Client: What are the two starting sequences, and which target is this?

Consultant: The target is the ribosomal silencing factor RsfS from Alphaproteobacteria, possibly one domain of it. RsfS is known for binding the large ribosomal subunit and keeping it from joining the small one.
Target sequence: MEVKDTIKLVQKILEDHKAENIVTVDLRGKTTIGDYMMIASGSSNRQVKALAELIVQNFKNINLPIGKPEGLPEGDWVLIDTGNVIVHLFRPEVRDFYNLEKMWEADLTENSIQNEGSTADH
Starting binder, 94 residues: SEEEAARKREKRLLVLRAKSYLFILQRVDERELRQKIFNEILETLNKIVPLIPEEERERARRKIEELRGKGIDPEKRAEIERRIGEIIEELEAQ

A model of the two together, with the target as the first chain:
């Protein structure tokens, strides 16, 4: 399965089950197809655990390898290694405190699309 | 106790942070970003040390210091990353 299909699958699961603040980070760079990190929040430990279990089950159903989730019993932070995509599921307060995505904040904010169809002439 | 439970939770989350940064380190090729991630791993490991039993702390500090001394030598990338994983697992077990 190509990495883009993995991202779409995980994105859809997260969206369908009401995960919040879904972020995708290209770990190798914008012009290289490589590994990605996906980060999302669940509103409760139960929701974080359910999201993690759904991701694992979907990968197993299509016979894709998936690493054993870390943090699953507790559900305040769950890490899932899908190979080319690492998925992090957090309670919001844990996400804010441990802030894995800060290393990419400059890349995500300064050169991001500011508005769909926006002009770049200012 | 509530204090012991909080300490165990904090250690567990810091271990997850270290594992997460190790995974990232294994995937990132750009040297400046690799250095930043390595530094975050070292900082995270140092935060775990006071959360393990007192009798294990000095050994842990020495291992972390050995790792810091190695740095991110590109010719020893696999060795350095393996050593980080070993230290994380050792701290997790304590």

Client: Where does the binder sit?

Consultant: Mostly along its first helix, with help from the second. At one end of the site, the target offers acids, E70, E74 and D76, and the binder's R9, R12 and K19 pair with them. In the middle lie the target's W77 and Y98, met by the binder's L13, L16 and R17. Further along are the target's L27, D35, D81 and I86, facing the binder's F23 and R27. The target's L100, K102, M103 and W104 form another edge, touched by the binder's Y21, L33, I37 and E40.

Client: How firm is all this?

Consultant: The structures and the rankings alike are computed, not measured, so every statement about binding here is a forecast. Each step tests one replacement on the parent sequence, meaning the best design so far.

Client: First step: L16->E, on helix 1. Which is predicted to bind more strongly, the variant or the parent sequence?

Consultant: The parent sequence, by a wide predicted margin, so it stays. The binder's L16 packs against the target's E70 and W77. With E16 the model settles on no reliable pose. A likely reason is that an acid is poorly suited to a spot beside the target's own acid, E70, and the apolar face of W77.

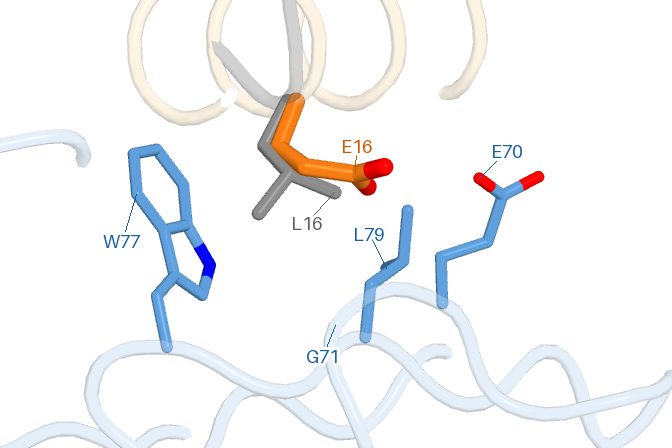
Close-up of the binder's L16->E, old side chain gray, new one orange, with the target's E70, G71, W77 and L79 in blue. The close-ups each come from a single predicted structure, whose polar contacts are dashed; a bond that most other predictions lack is treated as absent in the text.

Client: Next, F23->Y, also on helix 1. Does it tighten or loosen the grip?

Consultant: Neither, by prediction; the two look about equal, and the parent sequence is kept. F23 packs on the target's L27, D81 and I86, while Y23 touches L79 and D81. Nearby, the binder's R27 swaps its salt bridge with the target's D35 for one with D81. The ring stays and contacts are both won and lost, which may be why little changes.

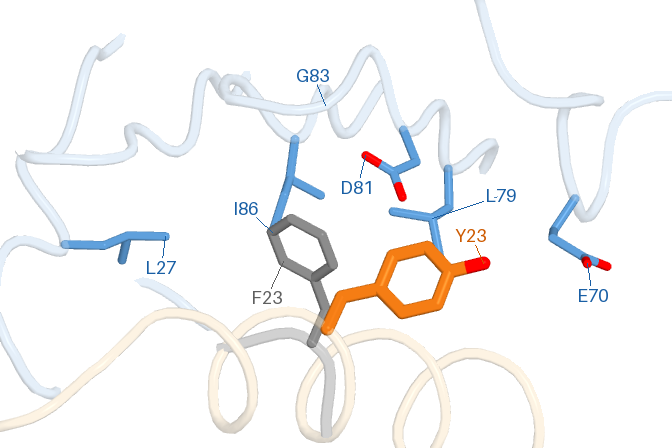
Close-up of the binder's F23->Y, with the target's L27, E70, L79, D81, G83 and I86.

Client: Suppose R12->A is introduced on helix 1. What happens to binding?

Consultant: It is predicted to weaken greatly, and the parent sequence stands. R12 forms salt bridges with the target's E74 and D76. Alanine has no charge to offer them, and the modelled complex no longer has a dependable arrangement. Losing the positive charge is the plausible cause.

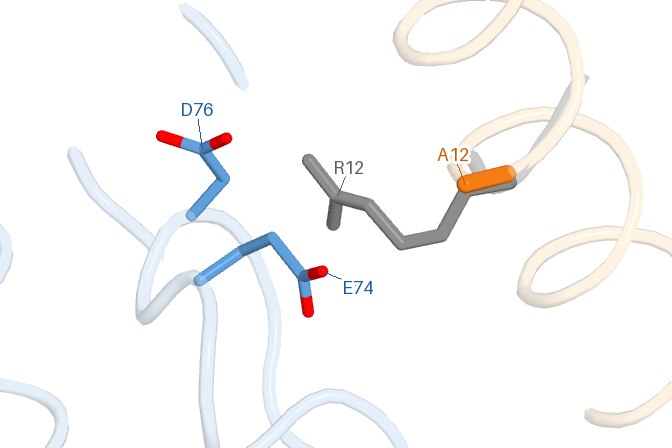
Close-up of the binder's R12->A, with the target's E74 and D76.

Client: K19->T, on the same helix: which ranks higher?

Consultant: The parent sequence is the predicted stronger binder, by a plain margin, and is retained. K19 makes a salt bridge with the target's E70. Threonine is shorter and uncharged, and it ends up against the target's I33 in a different pose. The lost charge pairing probably contributes, though the whole arrangement has changed.

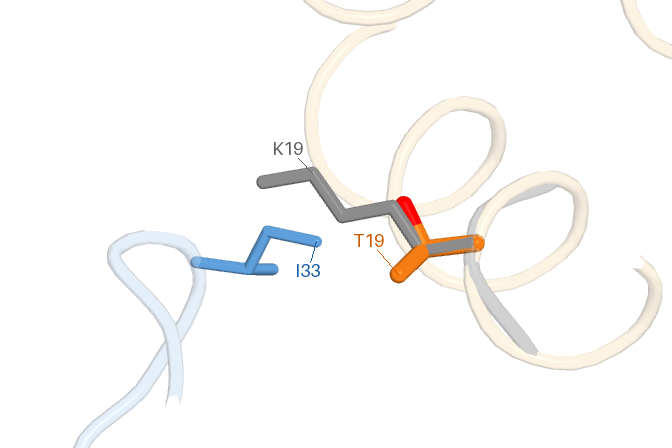
Close-up of the binder's K19->T, with the target's I33.

Client: Back at position 16, L16->N. Tighter or looser?

Consultant: Looser, according to the prediction, and the parent sequence is unchanged. N16 still touches the target's W77 but not E70, and the pose shifts. The binder's R9 loses its salt bridge with the target's D76, and R12 loses its one with E74. L13 leaves W77 for D76, though its backbone gains a hydrogen bond to Y98, and L14 picks up F97. Asparagine is polar, so it is likely a weaker partner for the apolar surface.

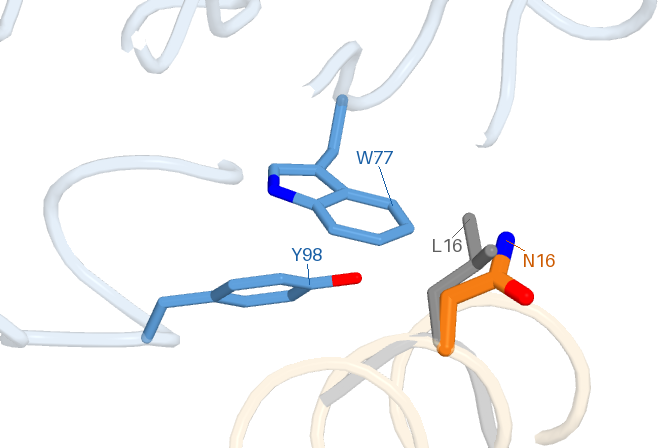
Close-up of the binder's L16->N, with the target's W77 and Y98.

Client: Suppose S20->R goes into helix 1. What does that do?

Consultant: Binding is expected to weaken severely; the parent sequence remains. S20 is a small residue resting on the target's L100. With R20 the model finds no trustworthy pose. A long, charged side chain is probably too much for a place that holds a small one beside an apolar neighbor.

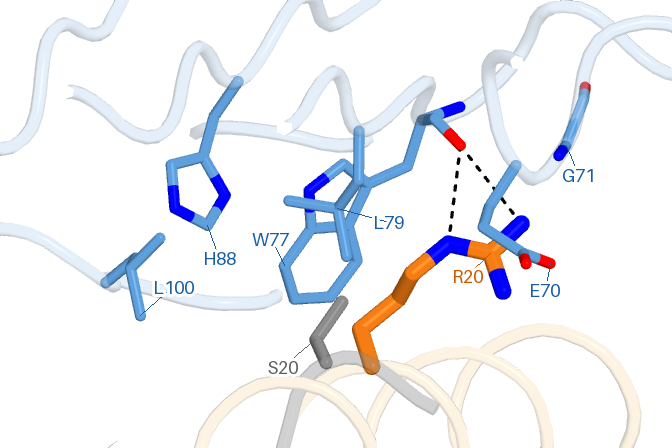
Close-up of the binder's S20->R, with the target's E70, G71, W77, L79, H88 and L100.

Client: E10->L, near the start of helix 1: variant or parent sequence?

Consultant: The parent sequence, with a large predicted advantage, so nothing is carried forward. E10 makes only marginal contact with the target's Y98, yet L10 leaves the model without a convincing complex. The contacts do not explain so large a drop.

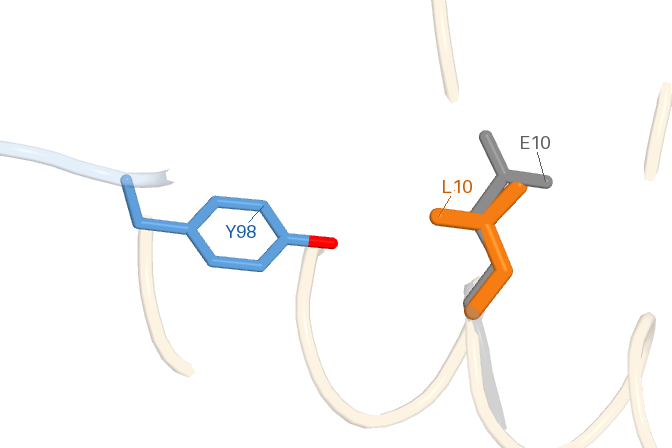
Close-up of the binder's E10->L, with the target's Y98.

Client: R27->L, toward the end of helix 1. Does it tighten or loosen the hold?

Consultant: It loosens it drastically in the prediction, and the parent sequence stays. R27 forms a salt bridge with the target's D35, and its side chain hydrogen-bonds to the backbone of G83. Leucine can do neither, and no settled pose emerges. The loss of those polar links is the likely reason.

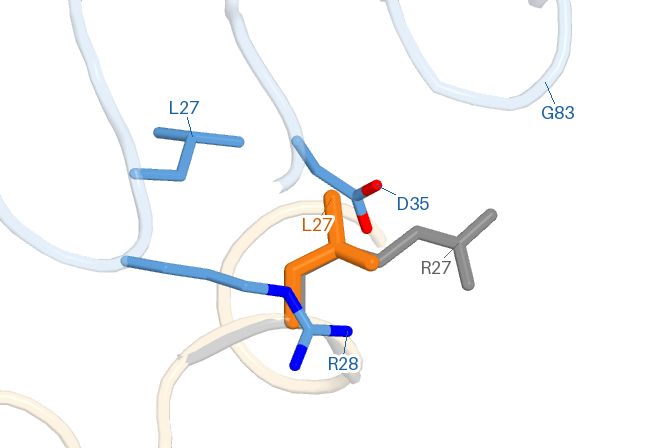
Close-up of the binder's R27->L, with the target's L27, R28, D35 and G83.

Client: What if Y21->W is introduced, again on helix 1?

Consultant: Predicted binding drops sharply, and the parent sequence is kept. Y21 packs on the target's L100 and M103. Tryptophan is also aromatic but larger, and the model cannot place the complex with confidence. Extra bulk may be the problem, though without a reliable pose that is only a guess.

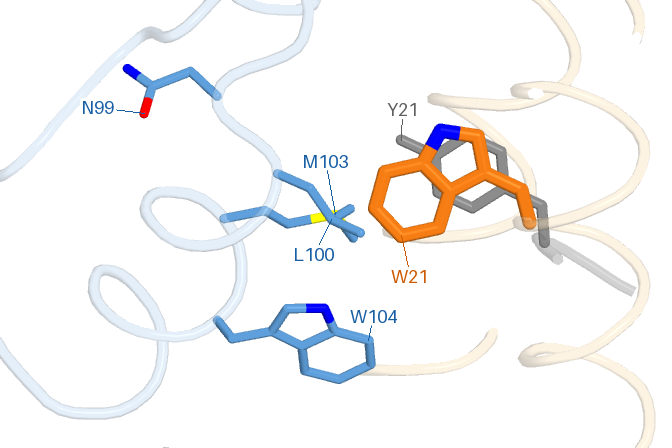
Close-up of the binder's Y21->W, with the target's N99, L100, M103 and W104.

Client: L16->S: which is the stronger binder?

Consultant: The parent sequence is, by a large predicted gap, and it carries on. Serine is small and polar, so it offers little to replace leucine's packing on the target's E70 and W77. That probably matters here, where the modelled pose becomes unreliable.

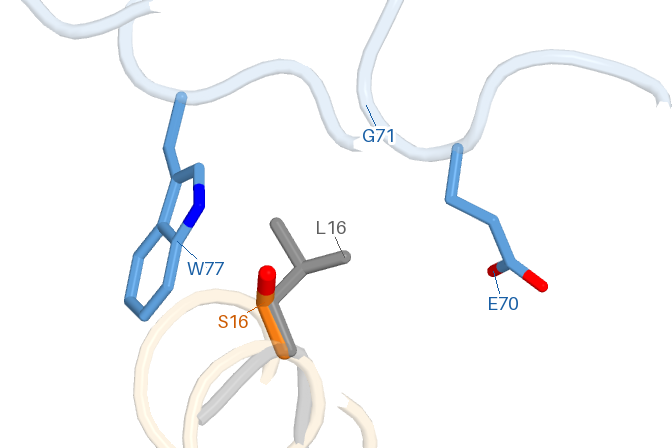
Close-up of the binder's L16->S, with the target's E70, G71 and W77.

Client: And L16->F, which keeps the position apolar. Tighter or looser?

Consultant: Much looser, by prediction; the parent sequence holds. F16 is apolar like leucine, but no believable pose comes with it. Polarity cannot be the complaint this time, so size or shape is the likelier one: a bulky ring in place of leucine beside the target's W77.

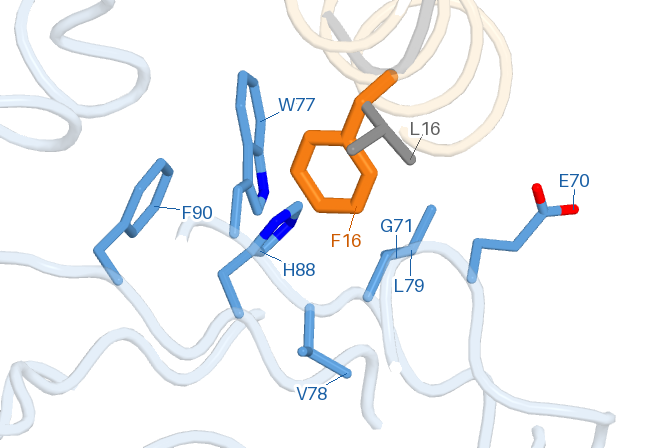
Close-up of the binder's L16->F, with the target's E70, G71, W77, V78, L79, H88 and F90.

Client: Suppose R12->S replaces the arginine. What becomes of binding?

Consultant: It likely weakens, by a plain predicted margin, and the parent sequence stays. S12 keeps no lasting contact with the target, so both salt bridges, to E74 and D76, are gone. Elsewhere, the binder's F23 lets go of the target's D81 and L33 lets go of W104. As with alanine, the missing positive charge is a sensible explanation.

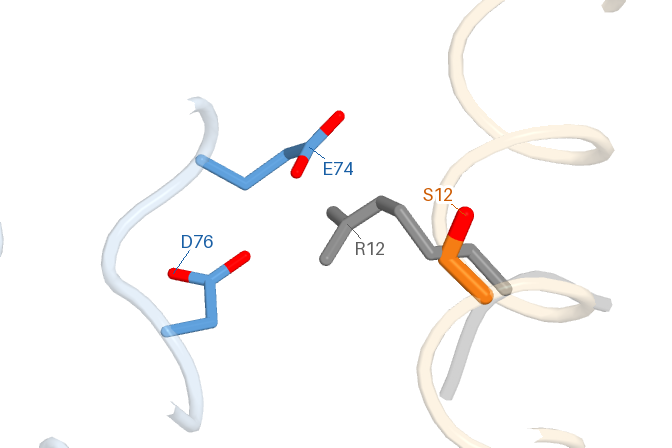
Close-up of the binder's R12->S, with the target's E74 and D76.

Client: R17->Y, in the middle of helix 1: which ranks higher?

Consultant: The variant is predicted to bind more strongly, and it becomes the new parent sequence. R17 packs on the target's W77 and Y98 and hydrogen-bonds to the backbone of Y98, but it also sits near K102, a like charge. Y17 keeps both aromatic neighbors and adds L100. The binder's K36 gains M103, while F23 loses D81 and I24 loses W104. Removing the like charge while keeping a side chain that packs well probably helps.

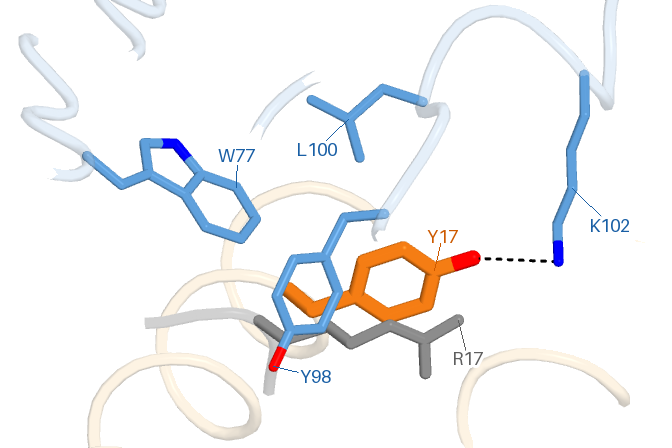
Close-up of the binder's R17->Y, with the target's W77, Y98, L100 and K102.

Client: On that new parent, I37->T, in helix 2. Does the grip tighten or loosen?

Consultant: It tightens, by prediction, and T37 joins Y17 in the parent sequence. This one is hard to read from the contacts. I37 packs on the target's M103, whereas T37 only grazes it. The binder's F23 regains D81 and I24 regains W104, but I24 gives up M37. These small exchanges do not clearly account for the gain.

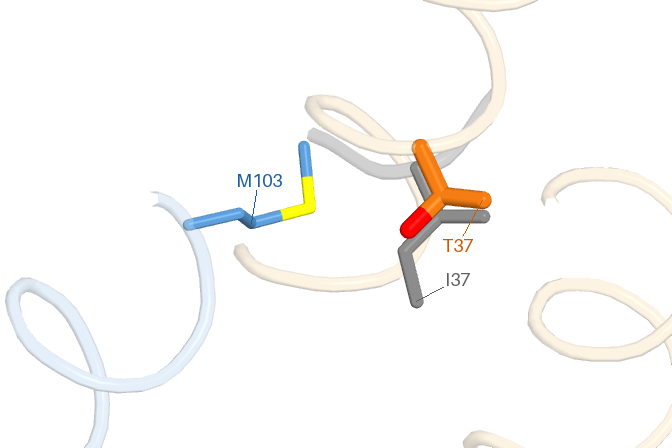
Close-up of the binder's I37->T, with the target's M103.

Client: Suppose K19->H is introduced now. What follows?

Consultant: A severe predicted loss of binding, so the parent sequence is unchanged. K19 pairs with the target's E70. Histidine is shorter and mostly uncharged at neutral pH, so it is a poor stand-in for that salt bridge, and the model gives no dependable pose. Threonine's failure here fits the same inference.

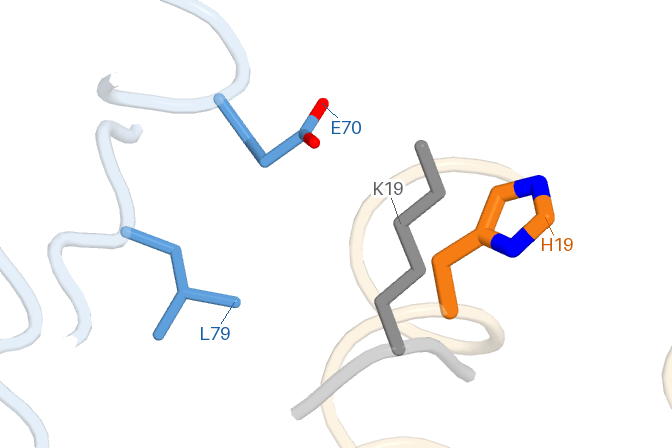
Close-up of the binder's K19->H, with the target's E70 and L79.

Client: E43->S, on helix 2: which binds more strongly?

Consultant: Neither; the prediction puts them about level, and the parent sequence is kept. Neither E43 nor S43 holds any steady contact with the target, which fits the lack of effect.

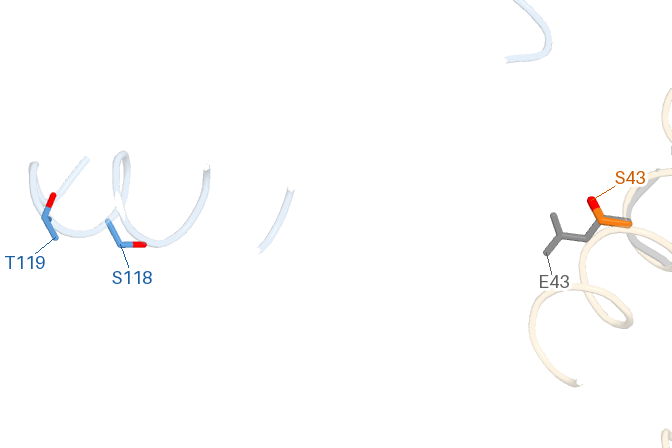
Close-up of the binder's E43->S, with the target's S118 and T119.

Client: F23->K, on helix 1. Tighter or looser?

Consultant: Tighter, according to the prediction, and K23 enters the parent sequence alongside Y17 and T37. F23 packs on the target's L27, D81 and I86. K23 keeps D81 and I86, adds L79, and forms a salt bridge with D81. The binder's R27 also gains a salt bridge with D81 and packs on L27 and I86. A positive charge facing an acid is the likely advantage; tyrosine, with no such charge, leaves binding about level.

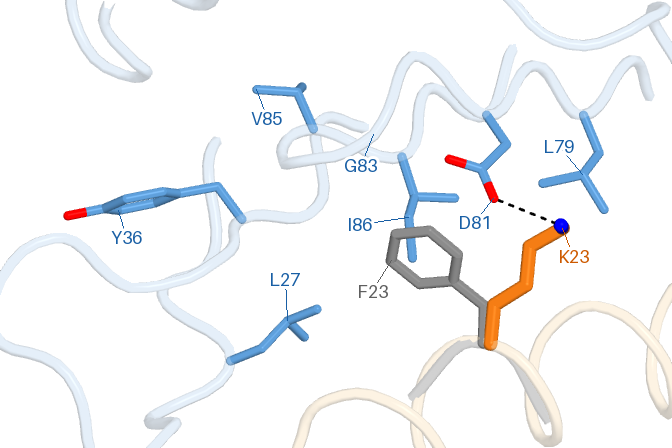
Close-up of the binder's F23->K, with the target's L27, Y36, L79, D81, G83, V85 and I86.

Client: Suppose L16->K is introduced, putting a positive charge near E70. What happens?

Consultant: Binding is predicted to weaken greatly, and the parent sequence stays. In the current parent, L16 packs on the target's E70, W77 and L79; K16 keeps only W77, and the pose shifts. The binder's R12 loses its salt bridge with E74, and R27 loses its packing on L27. Opposite charge does not rescue this position, which suggests that apolar packing matters more.

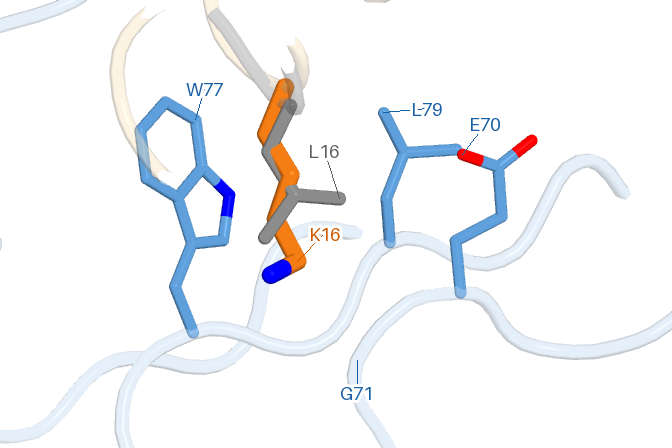
Close-up of the binder's L16->K, with the target's E70, G71, W77 and L79.

Client: Last, R27->I. Variant or parent sequence?

Consultant: The parent sequence, by a large predicted margin. I27 still packs on the target's L27, D35 and I86, so the packing survives. What goes is the pair of salt bridges, to D35 and D81, and the side chain's hydrogen bond to the backbone of G83. That points to arginine's charge and polarity as what counts.

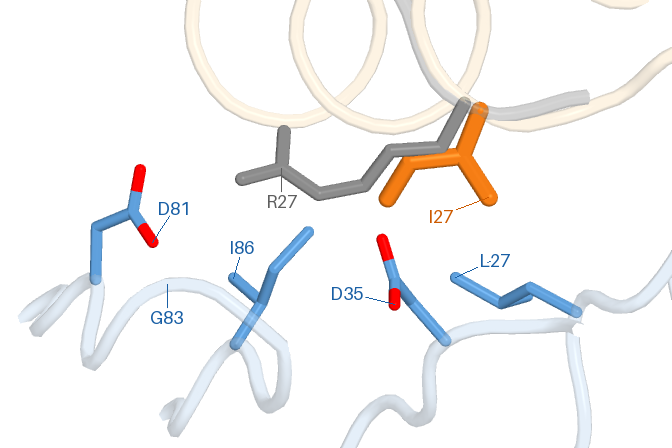
Close-up of the binder's R27->I, with the target's L27, D35, D81, G83 and I86.

Client: So which design comes out on top?

Consultant: The parent sequence with R17->Y, I37->T and F23->K together, predicted to bind far more strongly than the starting design.
Final binder: SEEEAARKREKRLLVLYAKSYLKILQRVDERELRQKTFNEILETLNKIVPLIPEEERERARRKIEELRGKGIDPEKRAEIERRIGEIIEELEAQ

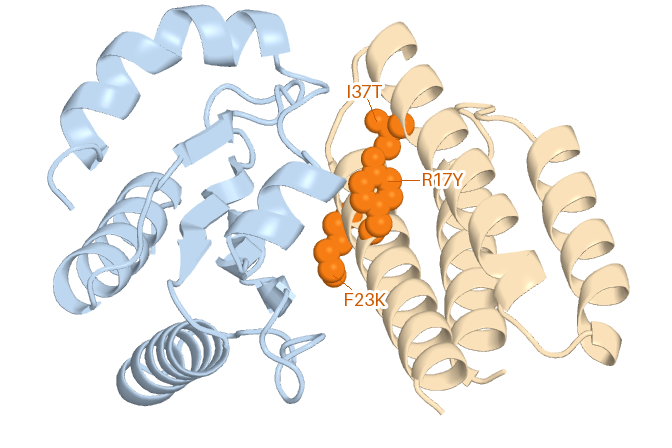
The whole final complex, target pale blue and binder pale orange, with the side chains that differ from the start shown as orange spheres.

Client: What does this target want from a binder?

Consultant: The predictions favor a first helix that matches charge to the target's acids and keeps a well-sized apolar contact between them. Positions 12, 19 and 27 call for positive side chains: arginine at 12 for E74 and D76, lysine at 19 for E70, arginine at 27 for D35 and D81. Every uncharged or mostly uncharged substitute tried there ranks lower, even isoleucine at 27, which keeps its packing.

Position 16 favors leucine. Acidic, basic, small polar and larger aromatic replacements all lose, so neither charge nor extra bulk is advisable against W77. Position 23 tolerates an aromatic ring but does better with lysine, close to D81. Position 17 favors tyrosine over arginine, among W77, Y98 and L100 and near the positive K102.

Other lessons are thinner. Small serine at 20 and tyrosine at 21 are best left alone, though each rests on a single larger replacement. Position 10 is also best kept as glutamate, and threonine is preferred at 37, both for reasons the contacts do not show. Position 43, away from the interface, appears free to vary, at least to serine. Whether any of these designs truly binds remains unknown until it is measured.